Mutations in a minibinder against a Desulfoferula mesophilus nucleotidyl transferase domain protein

The target was a polymerase nucleotidyl transferase domain-containing protein from Desulfoferula mesophilus, and the sequence used may represent a single domain of it.

Target sequence: MLESHQVVRASVFGSLARGEESPESDVDLLVDFGPNRKSLFDLQDLQDDLERVLARKVDLVLFNSIKPRLKPKILAEQIPVL

Starting minibinder, 78 residues: SSKEEEIEEIYKEYLKKYEEIAERKAAKQGNKNAKKILRRYLIIGAIIAALVIIANKDMSPKEIRKKLDEFLKKYKAQ

Folding the sequences together gives this model.
Amino acid sequence: MLESHQVVRASVFGSLARGEESPESDVDLLVDFGPNRKSLFDLQDLQDDLERVLARKVDLVLFNSIKPRLKPKILAEQIPVL
Amino acid sequence: SSKEEEIEEIYKEYLKKYEEIAERKAAKQGNKNAKKILRRYLIIGAIIAALVIIANKDMSPKEIRKKLDEFLKKYKAQ
């Protein structure tokens, strides 16, 4: 059911987006739940599931939580994946 | 098989499709960067597949396929 979609967009940023990743690099992802009301516990659950499937560390950041000084760089380098 | 088994098979199927596209993209570079480009695209493809499946757990297998096809097309165009 599409209304159960809890992530409405996602992008890769960081070393993977810049082509600077190593085999051991964390995956940095921006996620947006859109109008869906999600807690930080829901974000942590998503992170745990992704880490299990991808077998590597995942750092999830909400689009609205990007540190202001980092925002221009992150938004310029991001690669949409969802 | 259970829904979980069906979804896992879909994930494996689409990882293979993403891998084939990544191999073609890496081959277009025709140089020493090809291995790094392959790894990058494989990781990105895996992230797309995982996000569609895990982030939207309530989807039916049919809906998951449809979403994965949409992103496969975008991934191929990159």

The site combined hydrophobic target residues from helices (L16, L50, V53 and L54), strands (V12, V27 and L29) and loops (V7, V81 and L82). It also included the loop from G19 to P23 and the charged residues D49 and R56. All structures were computed, and every effect on binding is a prediction drawn from them rather than a measurement.

The starting binder engaged this site mainly through its second helix, where I43, I44, I47, I48, A50, L51, I54 and A55 formed a nonpolar face. Earlier in that helix, K36, R39 and R40 made hydrogen bonds to the target backbone. From the first and third helices, Y11 rested on target V53 and F71 on target V81 and L82, while the loop residue K57 formed a salt bridge with target D49.

The first candidate combined I43F and L51N, and the prediction was a loss in affinity relative to the starting design. Binder F43 kept the contacts that isoleucine had made with target L16 and R56. Binder L51 had rested on target L50, whereas N51 lay against target V81, and nearby I47 lost touch with target L29. A polar amide probably suited these hydrophobic surroundings poorly, although the two mutations were not tested separately. The starting design remained the parent sequence.

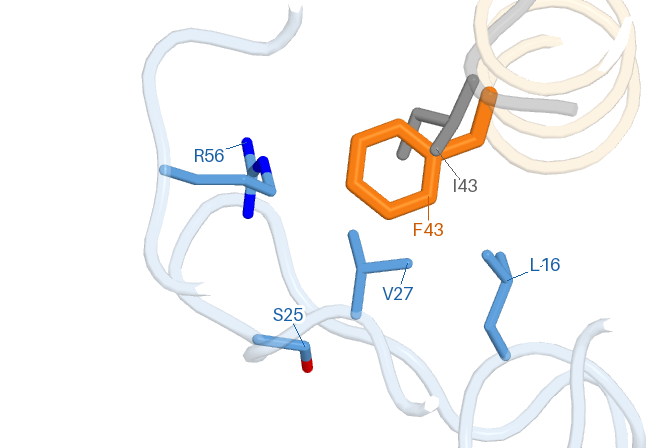
Binder mutation I43F near target L16, V27 and R56, with the old side chain in gray, the new one in orange and target residues in blue. Here and below, any dashes link polar atoms that lie close in one sampled model; only those that persist from model to model count as bonds in the text.

For the candidate with A50V and N56L, predicted affinity was similar to that of the parent sequence. Both mutations lay in the second helix. Valine at binder position 50 kept target V53 but exchanged target L54 for L50, while binder I54 lost its contacts with target D49 and L50. Binder N56 had only grazed target L82, and leucine found no lasting partner. Packing seemed to have been redistributed with little net gain, and neither mutation was kept.

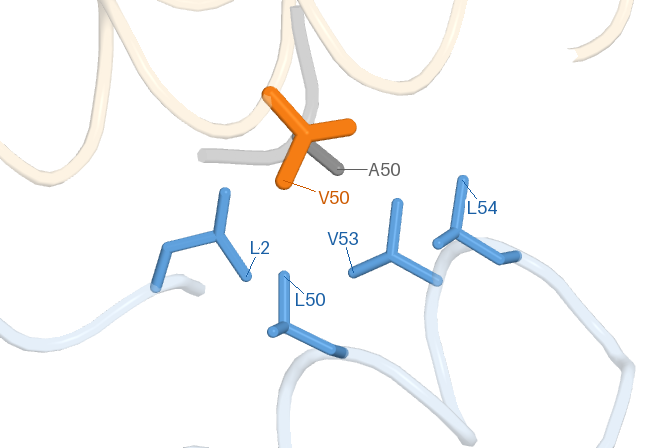
Binder mutation A50V with target L2, L50, V53 and L54.

The predicted effect of N31G with F71K on binding was positive. Binder position 31, in a loop, had no persistent contact with the target before or after. In the third helix, K71 retained target L82 but gave up the contact that phenylalanine had made with target V81. The contacts did not explain the gain. Glycine may have eased the loop geometry, or lysine may have suited a partly exposed position. Both mutations entered the parent sequence.

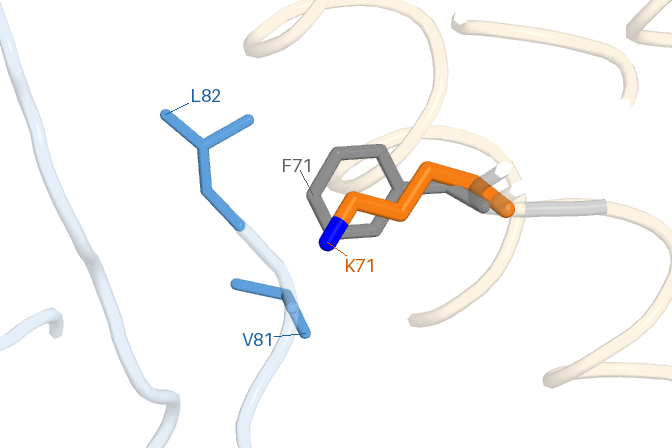
Binder mutation F71K beside target V81 and L82.

R39H with L51M was predicted to make no real difference to affinity. Binder R39 had hydrogen-bonded to the backbone of target E21 and leaned on target P23. Histidine did neither, and the bond from binder K36 to target G19 also disappeared. Leucine 51 of the binder had touched target L50 and V81, whereas the flexible methionine reached target V7, A10, L50 and L82. Broader nonpolar packing may have offset the lost bonds, or both changes may have mattered little. The parent sequence was unchanged.

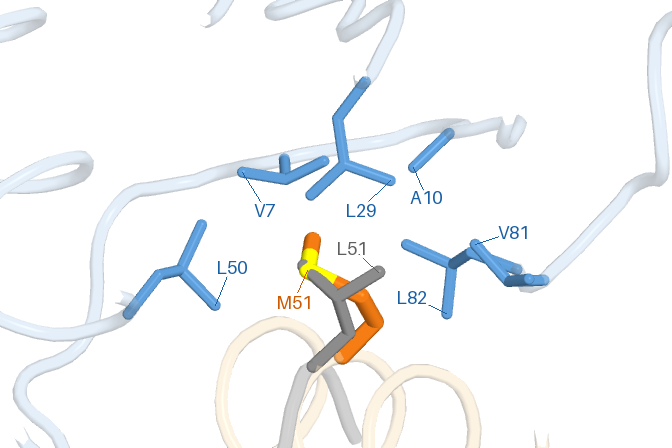
Binder mutation L51M among target V7, A10, L29, L50, V81 and L82.

The candidate carrying R39M and L51K had far lower predicted affinity than the parent sequence and was discarded. It could not be placed reliably on the target, so its contacts were unknown. Methionine could not reproduce the arginine's bond to target E21, but the preceding candidate had tolerated that loss. The likelier cause was the charge introduced where leucine had met target L50 and V81, since burying a charge without a partner is costly.

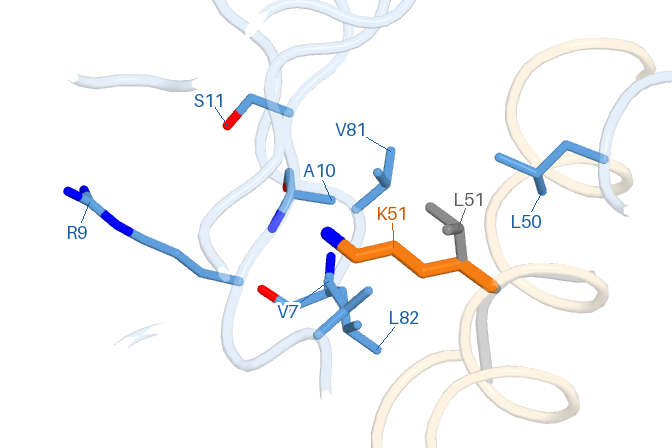
Binder mutation L51K laid onto the earlier design's pose, near target V7, A10, L50, V81 and L82.

The computed effect of E6K on binding was neutral. Neither residue at this position in the binder's first helix made sustained contact with the target, which probably explained why a charge reversal was tolerated. It was not carried forward.

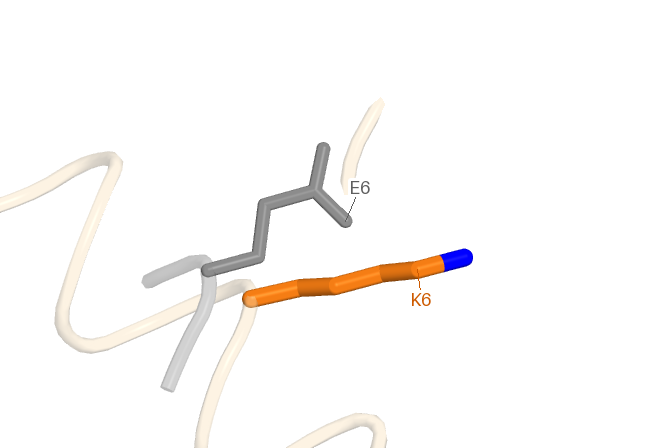
Binder mutation E6K, with no target residue close enough to be drawn.

For L51E with K71R, the prediction was a large loss in affinity. No dependable bound arrangement emerged, and the parent sequence stood. K71R was a conservative exchange beside target L82, whereas L51E put a carboxylate in place of the leucine against target L50 and V81. Together with the lysine result, this suggested that the patch disfavored charge of either sign.

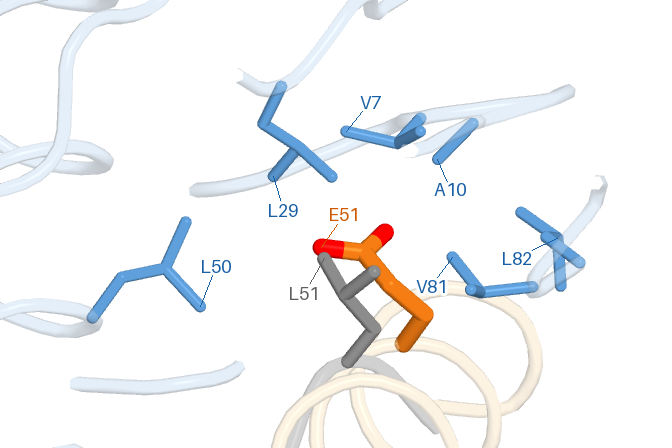
Binder mutation L51E with target V7, A10, L29, L50, V81 and L82.

With E4Y, modelled affinity was close to that of the parent sequence. In the binder's first helix, E4 had only brushed target L2, and tyrosine established no regular contact. The aromatic ring apparently added nothing to the interface, and the mutation was dropped.

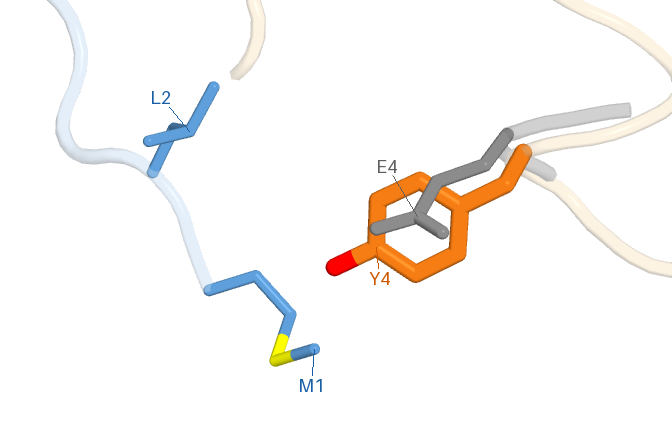
Binder mutation E4Y near target M1 and L2.

K36S and I44M together had a neutral predicted effect on binding. The short serine lost the lysine's hydrogen bond to the backbone of target G19 and only skimmed target E21. Binder M44 kept the isoleucine's contact with target L16 and extended to target V12 and I79. Added packing may again have balanced a lost hydrogen bond. Neither mutation was retained.

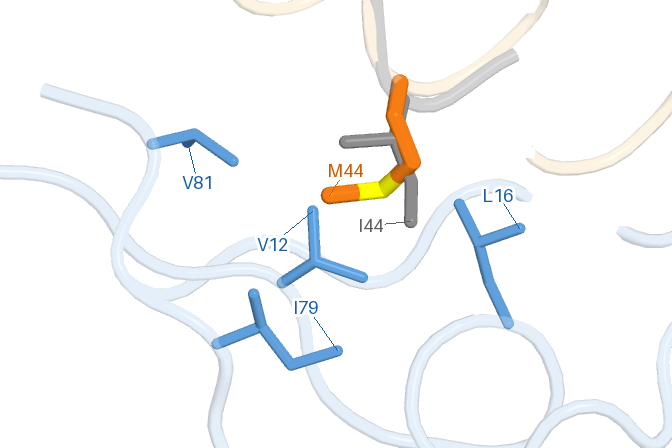
Binder mutation I44M with target V12, L16, I79 and V81.

R40L with L51R was predicted to cause a large drop in affinity, and the candidate was set aside without a credible model of the complex. In the parent sequence, R40 hydrogen-bonded to the backbone of target L16 and A17 and lay along target G19 and E21. A leucine side chain could not make those bonds, and arginine at binder position 51 brought a charge to the hydrophobic patch. Either change could have been responsible, so the importance of R40 remained unresolved.

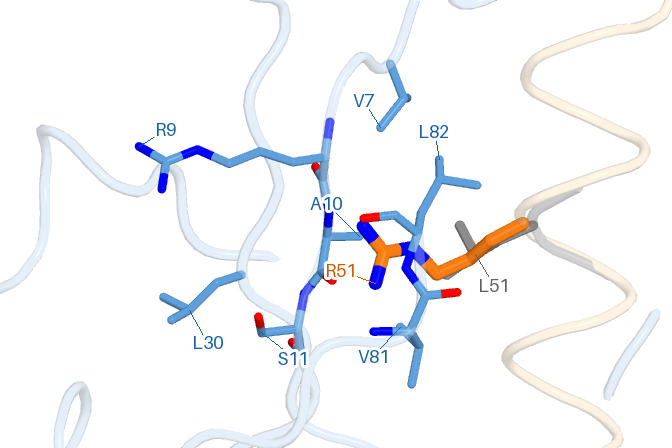
Binder mutation L51R laid onto the earlier design's pose, near target V7, R9, A10, V81 and L82.

For I47W with V52F, expected affinity was far below that of the parent sequence, and neither was kept. The binding geometry was too uncertain to assign new contacts. Binder I47 had been nestled among target V12, V27, L29, L54 and V81, while binder V52 had only marginal contact with target L82. Tryptophan was plausibly too large for the space that isoleucine filled, although the phenylalanine may also have contributed.

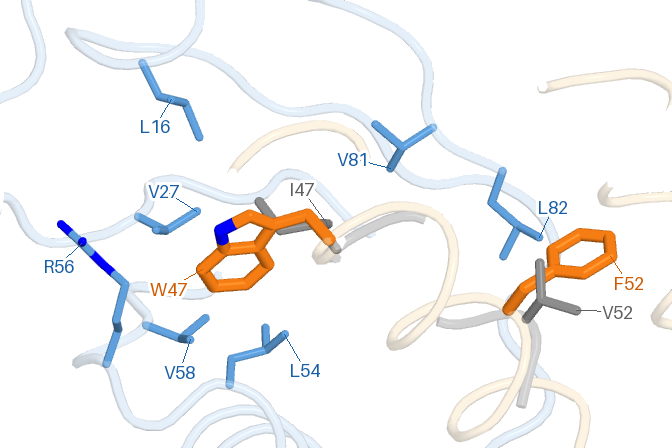
Binder mutations I47W and V52F with target L16, V27, L54, V81 and L82.

The modelled effect of K57Q on binding was neutral. In the parent sequence, K57 made a hydrogen bond to target H5 and a salt bridge with target D49. Glutamine lost both and rested against target L2 instead. The ion pair seemed dispensable, as is common where water competes for charged groups. The parent sequence kept its lysine.

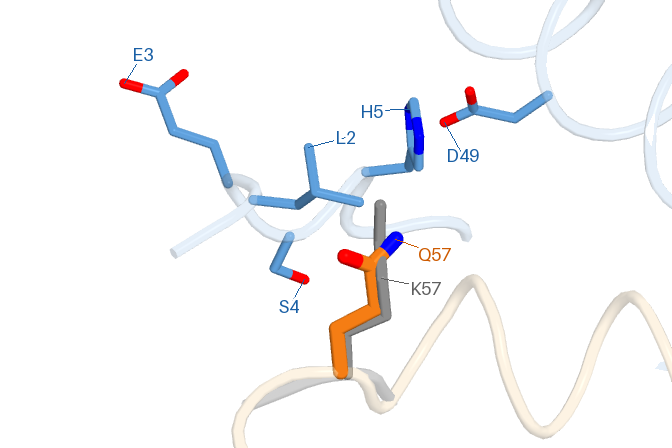
Binder mutation K57Q near target L2, H5 and D49.

The prediction for R39D with A46K was essentially no change in affinity. Aspartate gave up the arginine's contacts with target E21 and P23. Further along the second helix, binder K46 settled against target L54, which alanine had scarcely reached, presumably using the nonpolar part of its side chain. The result again suggested that binder R39 was replaceable, and the pair was not adopted.

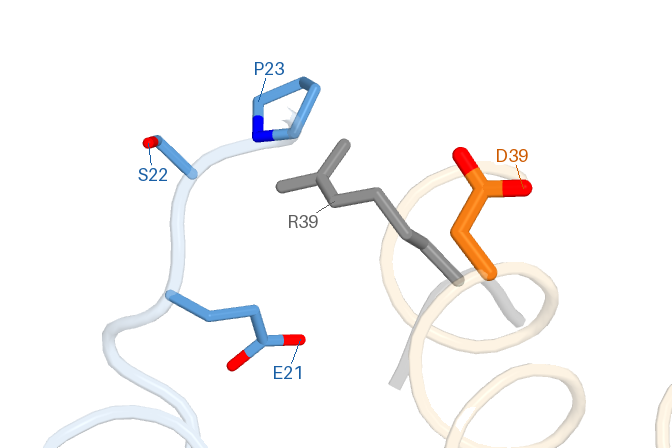
Binder mutation R39D beside target E21, S22 and P23.

The candidate with I43L and K57P roughly matched the parent sequence in predicted affinity and did not replace it. Binder L43 kept target L16 and R56 and added target V27. Proline removed the lysine's interactions with target H5 and D49, and binder R39 lost its hold on target E21 and P23. These polar contacts probably contributed little, though the leucine may have compensated for them.

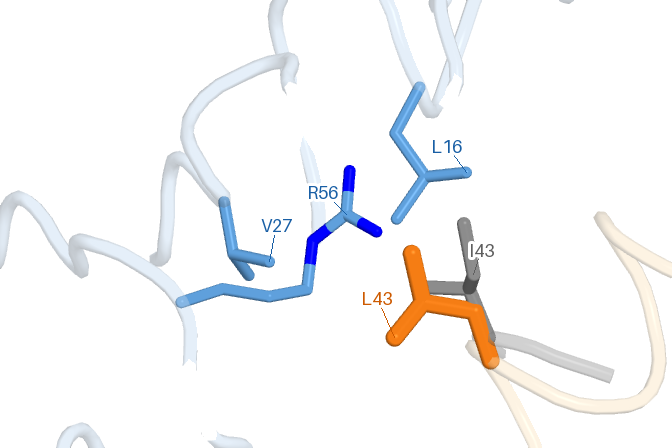
Binder mutation I43L with target L16, V27 and R56.

A55L had a positive predicted effect on binding. Near the end of the binder's second helix, alanine had made only glancing contact with target S4, V7 and L82, whereas leucine packed against target H5, V7 and L82. Binder I54 also gained contact with target V53, while binder I43 lost target R56. Because the mutation was made alone, the gain could be assigned to it, and it probably arose from filling a largely nonpolar space that alanine had left open. A55L joined the parent sequence.

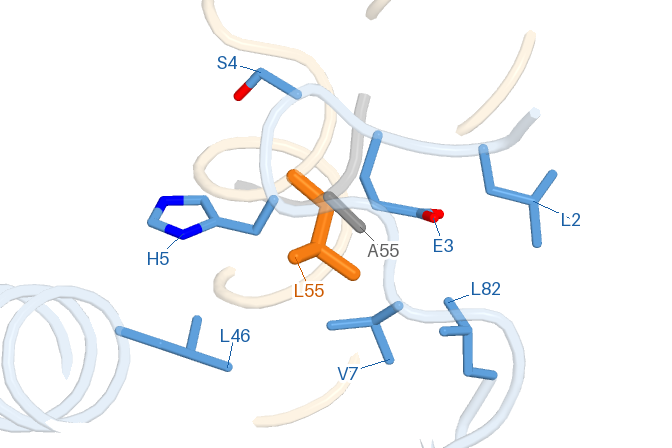
Binder mutation A55L among target S4, H5, V7, L46 and L82.

For L38A with Y75F, the prediction was a gain in affinity. These binder positions, in the second and third helices respectively, had no consistent target contact before or after, so the contacts offered no explanation. An effect on the binder's own fold was possible, but neither mutation was examined alone. Both were carried into the parent sequence.

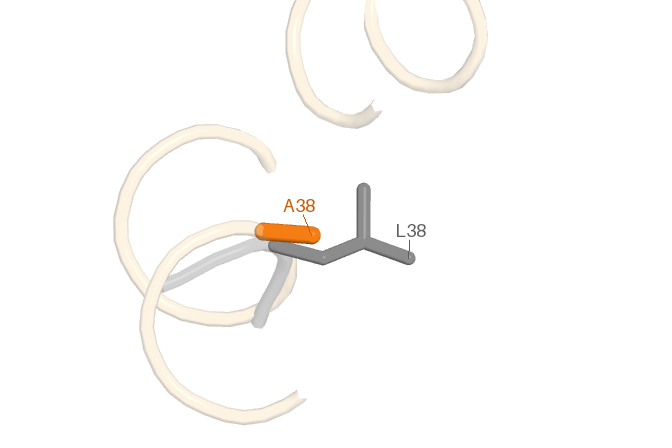
Binder mutation L38A, with no target residue near enough to be shown.

With I43Y and L51I, computed affinity was lower than that of the parent sequence. Binder Y43 kept target L16, added packing against target E21 and R56, and hydrogen-bonded to the latter. Binder I51 retained target V81 but lost target L50, perhaps because isoleucine branches closer to the backbone than leucine. The first candidate had likewise paired an aromatic residue at position 43 with the loss of this contact, so the two explanations could not be separated. Despite its added contacts, the candidate was not kept.

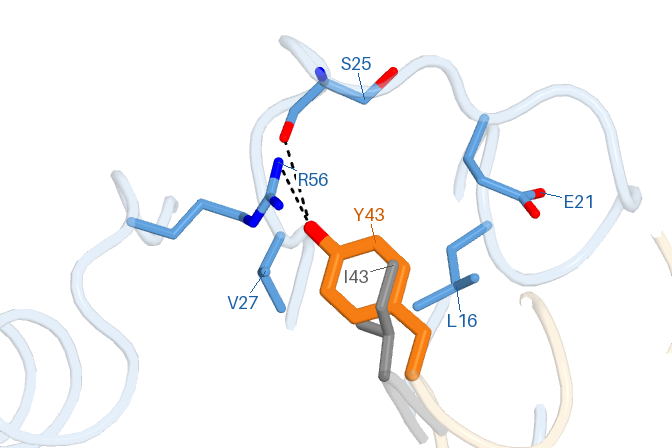
Binder mutation I43Y with target L16, E21, V27 and R56.

The predicted effect of I47W with I54Y on binding was strongly negative, and the parent sequence was retained. No trustworthy complex was obtained. Binder I47 had sat against target V27, L54 and V81, and binder I54 against target H5, D49, L50 and V53. Large rings at these enclosed positions probably kept the helix from seating. Both candidates containing I47W fared very poorly, which implicated the tryptophan without isolating it.

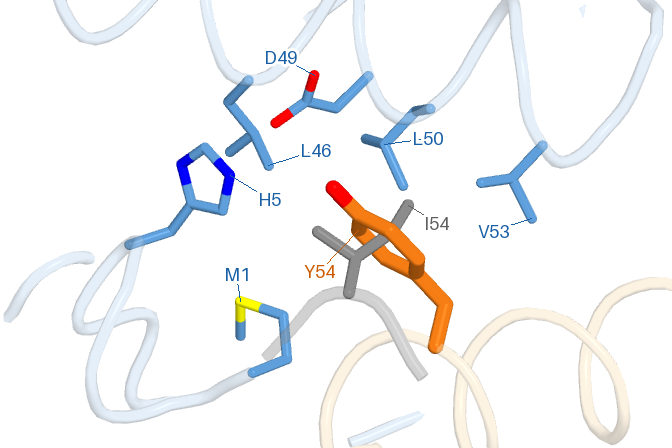
Binder mutation I54Y near target H5, L46, D49, L50 and V53.

The best design overall carried N31G, L38A, A55L, F71K and Y75F, and its predicted binding was far better than that of the starting design.

Final sequence: SSKEEEIEEIYKEYLKKYEEIAERKAAKQGGKNAKKIARRYLIIGAIIAALVIILNKDMSPKEIRKKLDEKLKKFKAQ

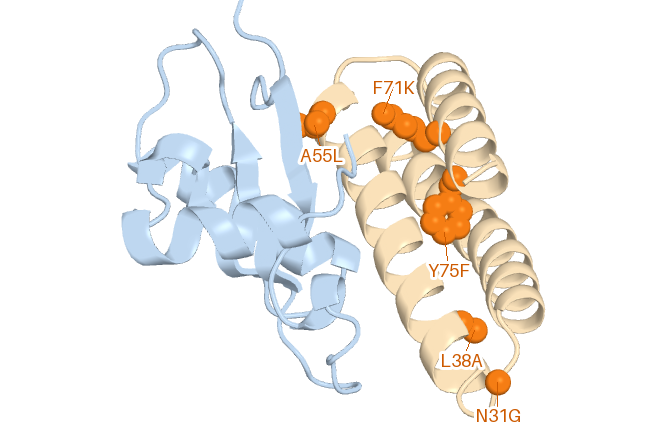
The final complex, with the target in pale blue, the binder in pale orange and side chains that differ from the start as orange spheres.

Taken together, the predictions favored a helix that presented a closely fitting aliphatic face to this target. Binder I43 and I44 covered target L16, binder I47 and I48 met target V81, and binder A50 and I54 joined Y11 around target V53. At one end of this face, binder R40 supplied hydrogen bonds to the target backbone. At the other, leucine was preferred to alanine at position 55, where it reached target H5, V7 and L82. Binder position 51 fared best as leucine or methionine, both of which touched target L50, while the polar contacts of binder positions 36, 39 and 57 appeared replaceable. The predictions argued most consistently against charged or polar residues at binder position 51 and tryptophan at 47. They also gave reason for caution over aromatic residues at 43, 52 and 54 and over removing R40, although all of these unfavorable changes were seen only alongside a second mutation.